The surface covered by this nanobody, on a mobilization protein from Actinomycetes, was mostly helical, with exposed hydrophobic side chains lying beside glutamates and short stretches of loop. All structures here were predicted, and every outcome was computed from them, not measured.

Target sequence: MANTRKLDREIAAAKHRLDRVRSLESSALPVGDQAKLAGLMGVALAKATRLKSSPMAERSAERIWNNAAERLAADVRVLESERQQVIDQEAAARREKKKSGWF

Starting nanobody: QVQLVESGGGVVQPGRSLRLSCAASGFSIAHSDVGWYRQAPGKQRELVASIRAIVQLIYYADSVKGRFTISRDNSKNTMYLQMNSLKPEDTAVYYCAKLDNSDGRITADVWGQGTQVTVSS

Numbering is sequential along each chain and follows no antibody scheme. All changes were in the binder, and each mutant was built on and compared with the running best.

## Mutant 1: position 31

The change p.His31Arg replaced a CDR1 histidine that hydrogen-bonded to the backbone of target Arg22 and lay against Leu24. Predicted affinity fell sharply. Arginine kept both contacts, but the interface shifted elsewhere, gaining some interactions and losing packing on target Met41 and Ala48. The longer side chain may have disturbed how the binder sat.

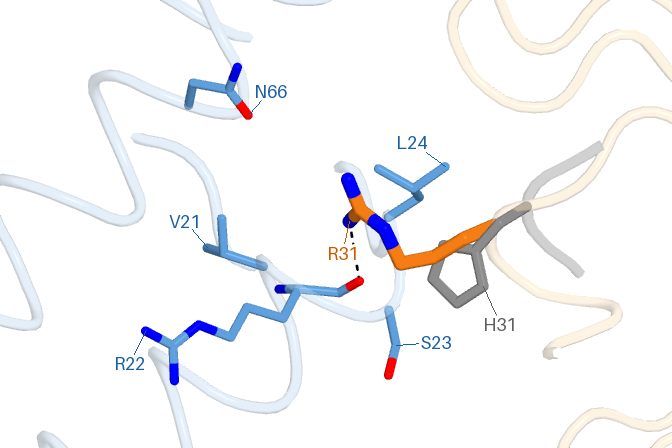
The p.His31Arg site, with the old side chain gray, the new one orange, and target residues including Arg22 and Leu24 blue. The close-ups each come from a single predicted structure, whose polar contacts are dashed; the text follows the consensus of the predictions, so the two can differ.

## Mutant 2: positions 54, 55 and 106

This mutant combined p.Ile54Leu, p.Val55Ile and p.Ile106Gly. In CDR2, Ile54 had touched target Leu24, Ala61, Glu62 and Trp65, and Val55 target Ala44 and Glu58; in CDR3, Ile106 had covered target Leu51 and Lys52. The mutant ranked far lower. Packing on target Ala61 and Ala44 disappeared, and glycine made no lasting contact. Lost hydrophobic burial was a plausible cause, though no single change could be blamed.

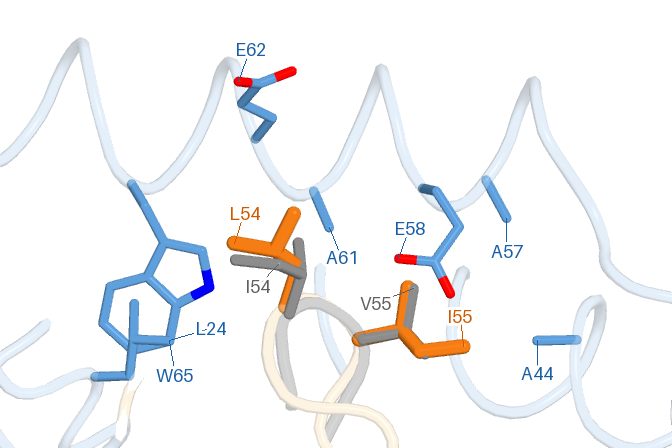
The changes p.Ile54Leu and p.Val55Ile, with target Leu24, Ala44, Glu58 and Trp65.

## Mutant 3: positions 54, 102 and 106

Here p.Ile54Leu and p.Ile106Leu altered the same two packing isoleucines, while p.Ser102Asn replaced a serine that grazed target Pro55. The modelled interaction got weaker. Binder Asn102 found no steady partner, and Leu106 exchanged its packing for a backbone hydrogen bond with target Leu51, perhaps a poor trade.

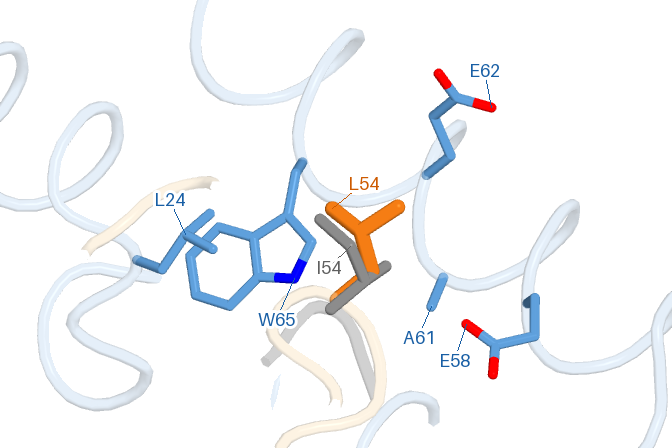
The change p.Ile54Leu, with target Leu24, Glu62 and Trp65.

## Mutant 4: position 106

On its own, p.Ile106Leu moved the branch point of the side chain resting on target Leu51 and Lys52. It was predicted to be strongly deleterious. The binder could not be placed reliably, leaving no contacts to interpret, but the result suggested that shape mattered here beyond hydrophobicity.

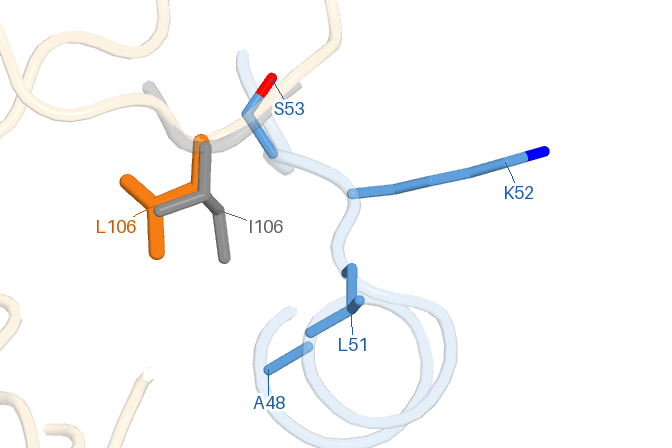
The change p.Ile106Leu, with target Leu51 and Lys52.

## Mutant 5: positions 30, 33 and 102

Next came p.Ala30Ile, p.Asp33Asn and p.Ser102Gly. The alanine and serine had only brushed target Leu24 and Pro55, respectively, while the aspartate sat near the likewise negative target Glu58. Predicted affinity rose, and this became the running best.

Binder Asn33 hydrogen-bonded to that glutamate, Ile30 packed against target Ser23, and Gly102 skimmed target Ser53. Turning charge repulsion into a hydrogen bond was an attractive explanation, although that change was never isolated.

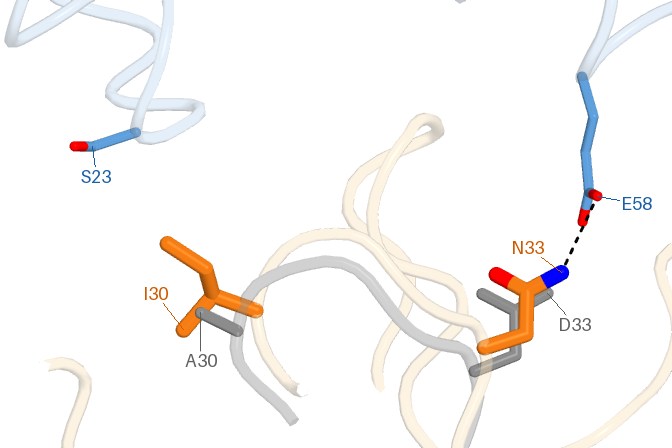
The changes p.Ala30Ile and p.Asp33Asn, with target Ser23 and Glu58.

## Mutant 6: positions 30, 31 and 102

The changes p.Ile30Val, p.His31Arg and p.Gly102Thr replaced the isoleucine on target Ser23, the histidine on target Arg22 and Leu24, and the glycine near target Ser53. The modelled interaction became much weaker. Valine and threonine made only glancing contacts. Arginine added a hydrogen bond to target Asn66, but binder Gln56 and Tyr59 lost packing. As in mutant 1, the arginine may have unsettled CDR2.

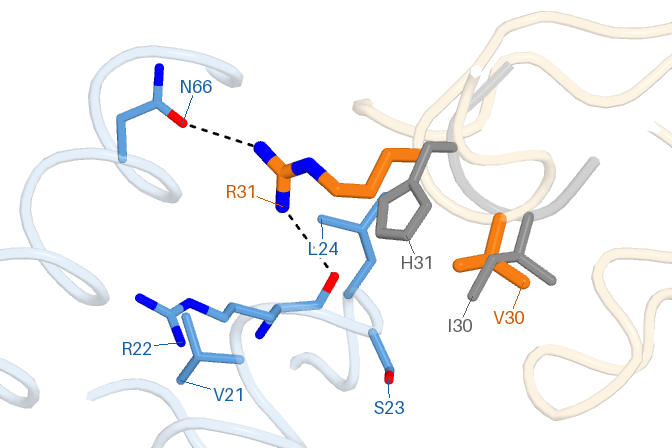
The changes p.His31Arg and p.Ile30Val, with target Arg22, Ser23, Leu24 and Asn66.

## Mutant 7: position 106

With p.Ile106Met, an unbranched chain replaced the isoleucine against target Leu51 and Lys52. The mutant ranked lower. Methionine kept both partners and also reached target Ala48, so the contacts did not explain the loss. Ordering a more flexible side chain may have carried a cost.

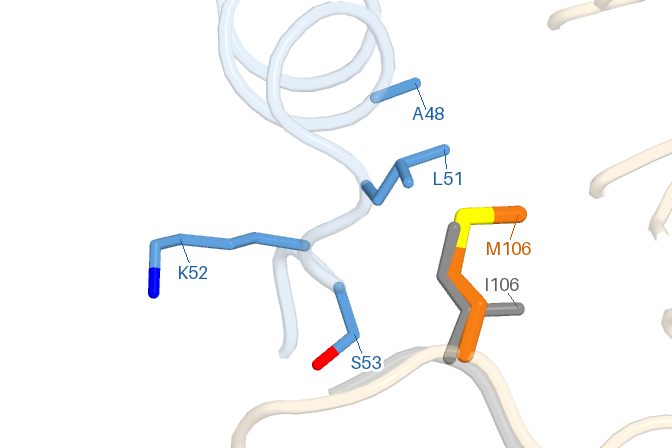
The change p.Ile106Met, with target Ala48, Leu51 and Lys52.

## Mutant 8: position 54

The single change p.Ile54Leu acted where isoleucine lay against target Leu24, Ala61 and Glu62, its backbone hydrogen-bonded to Trp65. It was predicted to be beneficial and was carried forward. Leucine kept that bond and traded packing on the alanine for packing on the tryptophan, whose broad ring probably offered better burial. In mutants 2 and 3, the accompanying changes or the earlier background had presumably hidden this benefit.

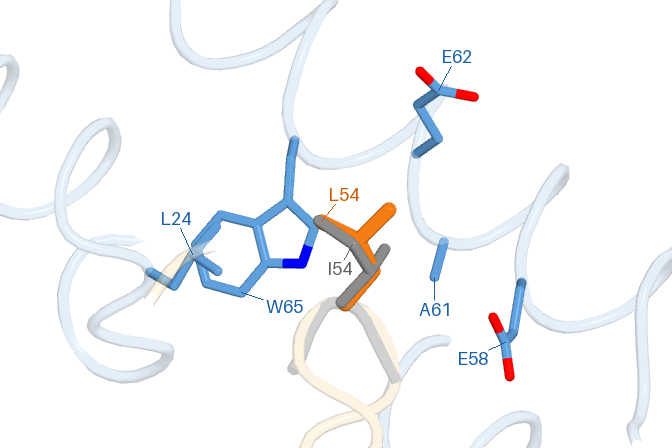
The change p.Ile54Leu, with target Leu24, Ala61, Glu62 and Trp65.

## Mutant 9: positions 54 and 57

Two tryptophans entered through p.Leu54Trp and p.Leu57Trp. The first leucine had touched target Leu24, Glu62 and Trp65, the second target Met41, Ala44 and Leu45. Predicted affinity fell. Binder Trp54 added target Ala61, but Trp57 left Met41 and Ala44 for Ala48, and binder Gln56 and Tyr59 lost packing. Together the rings may have been too bulky for CDR2 to sit closely.

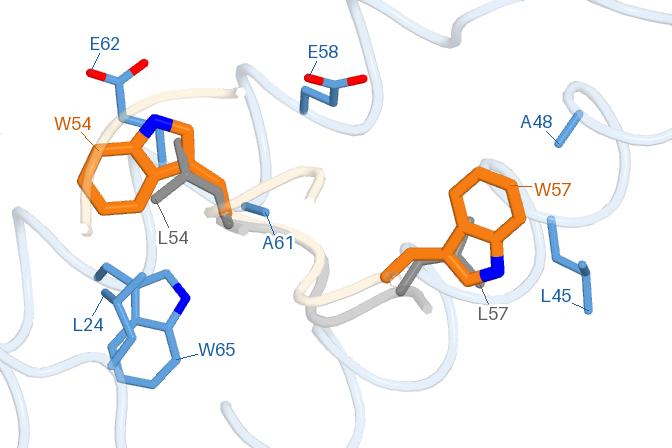
The changes p.Leu54Trp and p.Leu57Trp, with target Leu45, Ala48, Ala61 and Trp65.

## Mutant 10: positions 52 and 56

The pair p.Arg52Phe and p.Gln56Leu replaced an arginine salt-bridged to target Glu58 and a glutamine that bonded to the backbone of target Leu24 while touching Leu37 and Trp65. The modelled interaction got stronger, and both changes joined the running best.

Phenylalanine only grazed target Ala48 and Glu58, and leucine retained just Trp65, so the contacts did not account for the gain. Possibly the old polar groups had not repaid the cost of shedding their water.

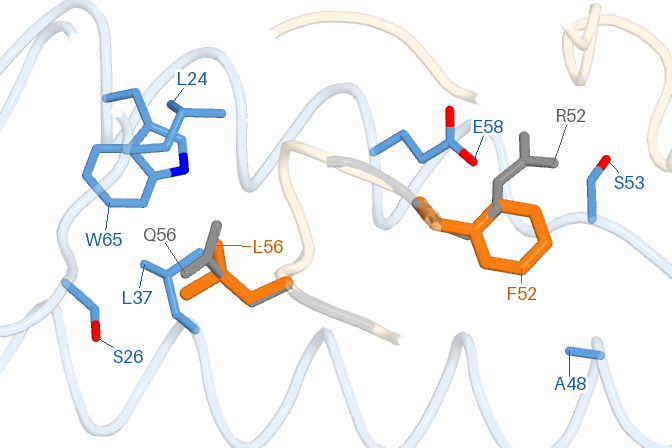
The changes p.Gln56Leu and p.Arg52Phe, with target Leu24, Ala48, Glu58 and Trp65.

## Mutant 11: position 57

The change p.Leu57Val shortened the side chain lying on target Met41, Ala44 and Leu45. Predicted affinity hardly moved, and leucine stayed. Valine reached all the same residues, suggesting that a smaller aliphatic group sufficed on this helix.

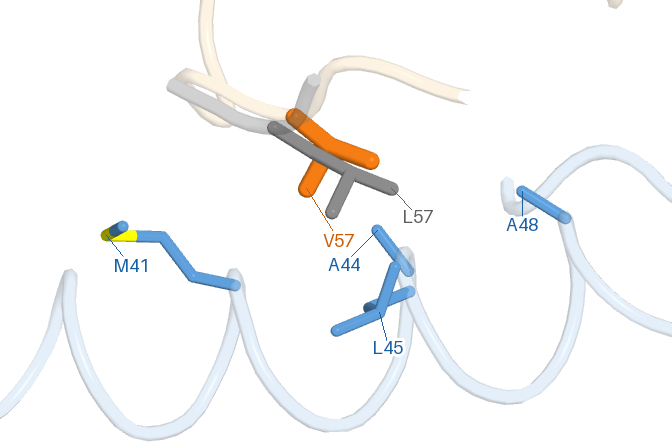
The change p.Leu57Val, with target Met41, Ala44 and Leu45.

## Mutant 12: position 29

In CDR1, p.Ile29Phe replaced a residue with no persistent target contact. It was predicted to be neutral and was not retained. Phenylalanine found no partner either, consistent with a position outside the interface.

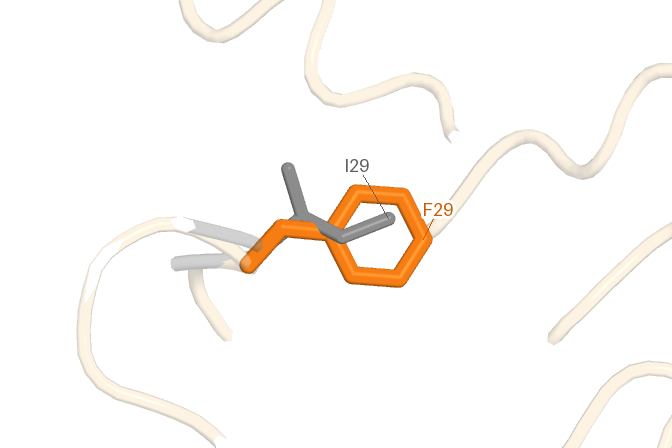
The change p.Ile29Phe, with no target residue near enough to draw.

## Mutant 13: position 56

With p.Leu56Arg, a charged residue replaced the leucine against target Trp65. The mutant ranked about level, leaving the running best unchanged. Arginine kept that packing and hydrogen-bonded to target Ser26 and the Leu24 backbone. Desolvation may have cancelled what those bonds offered.

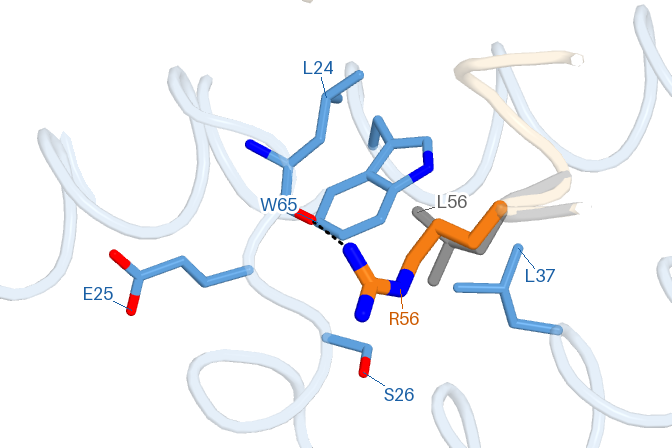
The change p.Leu56Arg, with target Leu24, Ser26 and Trp65.

## Mutant 14: positions 52 and 104

Here p.Phe52Ser accompanied p.Gly104Asn. The phenylalanine had lightly touched target Ala48 and Glu58, and the glycine backbone had hydrogen-bonded to target Ser53. The combination was predicted to be deleterious. Asparagine preserved those bonds and serine still brushed the glutamate, so the contacts gave little explanation. Lost bulk at 52 or backbone strain at 104 could have contributed.

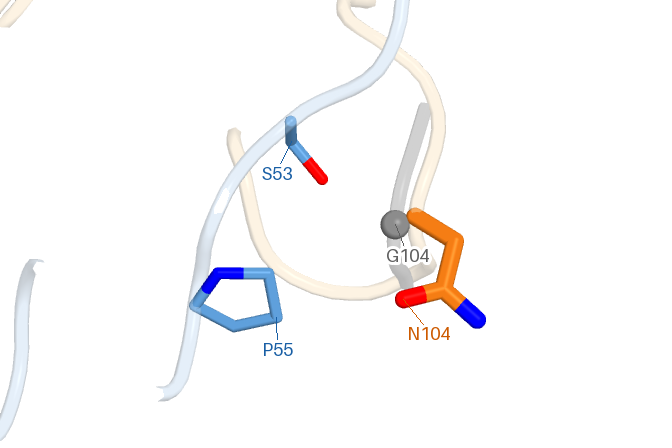
The change p.Gly104Asn, with target Ser53 and Pro55.

## Mutant 15: positions 56 and 106

The changes p.Leu56Phe and p.Ile106Gln replaced the leucine on target Trp65 and an isoleucine that by now spanned target Ala48, Leu51, Lys52 and Ser53. Predicted affinity dropped steeply, and no dependable binding arrangement emerged. Given the earlier sensitivity of position 106, polar glutamine was the likelier cause, though phenylalanine could not be cleared.

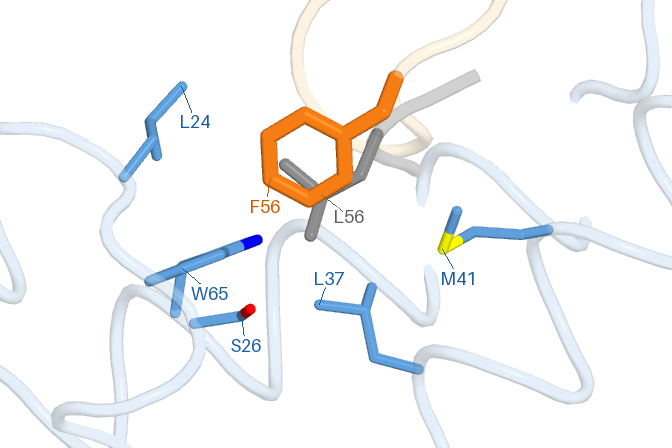
The change p.Leu56Phe, with target Leu37, Met41 and Trp65.

## Mutant 16: position 52

Alone, p.Phe52Met exchanged the ring that skimmed target Ala48 and Glu58 for a flexible chain. The modelled interaction was about as strong as before, and phenylalanine remained. Methionine had no stable contact, implying that the ring's light contacts mattered little.

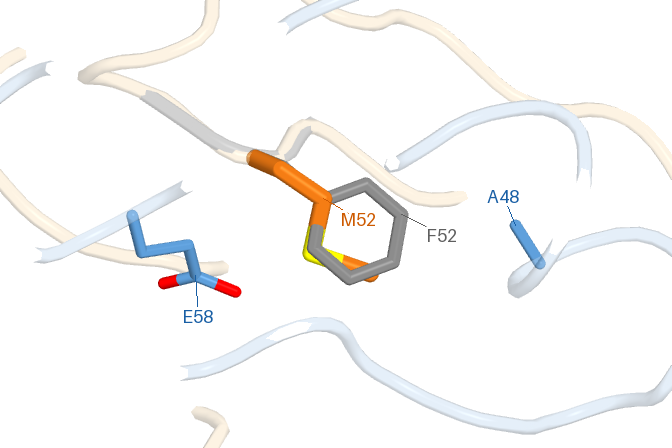
The change p.Phe52Met, with target Ala48 and Glu58.

## Mutant 17: positions 30 and 104

This mutant paired p.Ile30Val, at a residue now just grazing target Ser23 and Leu24, with p.Gly104Gln, at the glycine bonded to target Ser53. Predicted affinity held roughly steady, and neither was kept. Valine stayed peripheral, while glutamine retained the backbone-to-backbone bond, so glycine was apparently not essential.

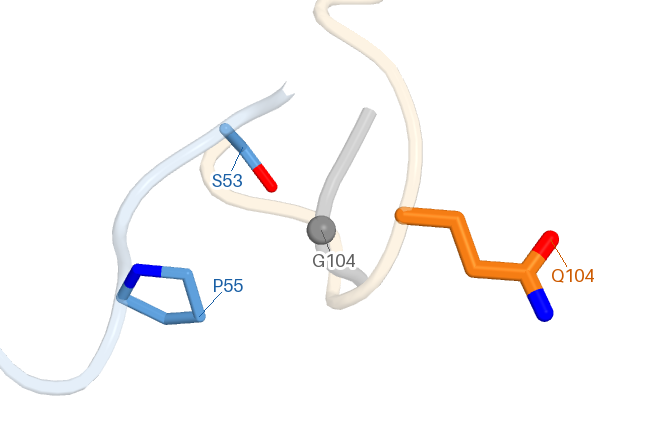
The change p.Gly104Gln, with target Ser53 and Pro55.

## The overall best

Mutant 10 was the overall best and ranked far higher than the start. It carried p.Ala30Ile, p.Asp33Asn, p.Arg52Phe, p.Ile54Leu, p.Gln56Leu and p.Ser102Gly, and its interface was predicted with confidence.

Final sequence: QVQLVESGGGVVQPGRSLRLSCAASGFSIIHSNVGWYRQAPGKQRELVASIFALVLLIYYADSVKGRFTISRDNSKNTMYLQMNSLKPEDTAVYYCAKLDNGDGRITADVWGQGTQVTVSS

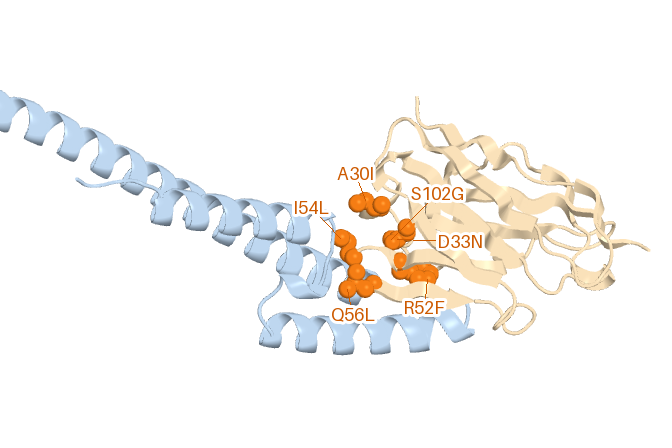
The whole final complex, with the target pale blue, the binder pale orange and side chains differing from the start as orange spheres.

## What the predictions favored

The predictions favored moderately sized aliphatic side chains in CDR2: Leu54 against target Leu24 and Trp65, Val55 against target Leu40, Ala44, Ala57 and Glu58, and leucine or valine at 57 against target Met41, Ala44 and Leu45. Binder Tyr59 extended this patch to target Ala48 and Thr49. In CDR3, backbone groups at 101, 104 and 105 held target Ser53, and isoleucine was preferred at 106, beside target Leu51 and Lys52.

In CDR1, the favored designs kept His31 and faced target Glu58 with a neutral hydrogen-bonding residue, Asn33. Binder positions 29, 30, 52 and 56 allowed some variety. The predictions argued against arginine at 31, paired tryptophans at 54 and 57, every tested replacement of Ile106 and, less directly, a negative charge at 33.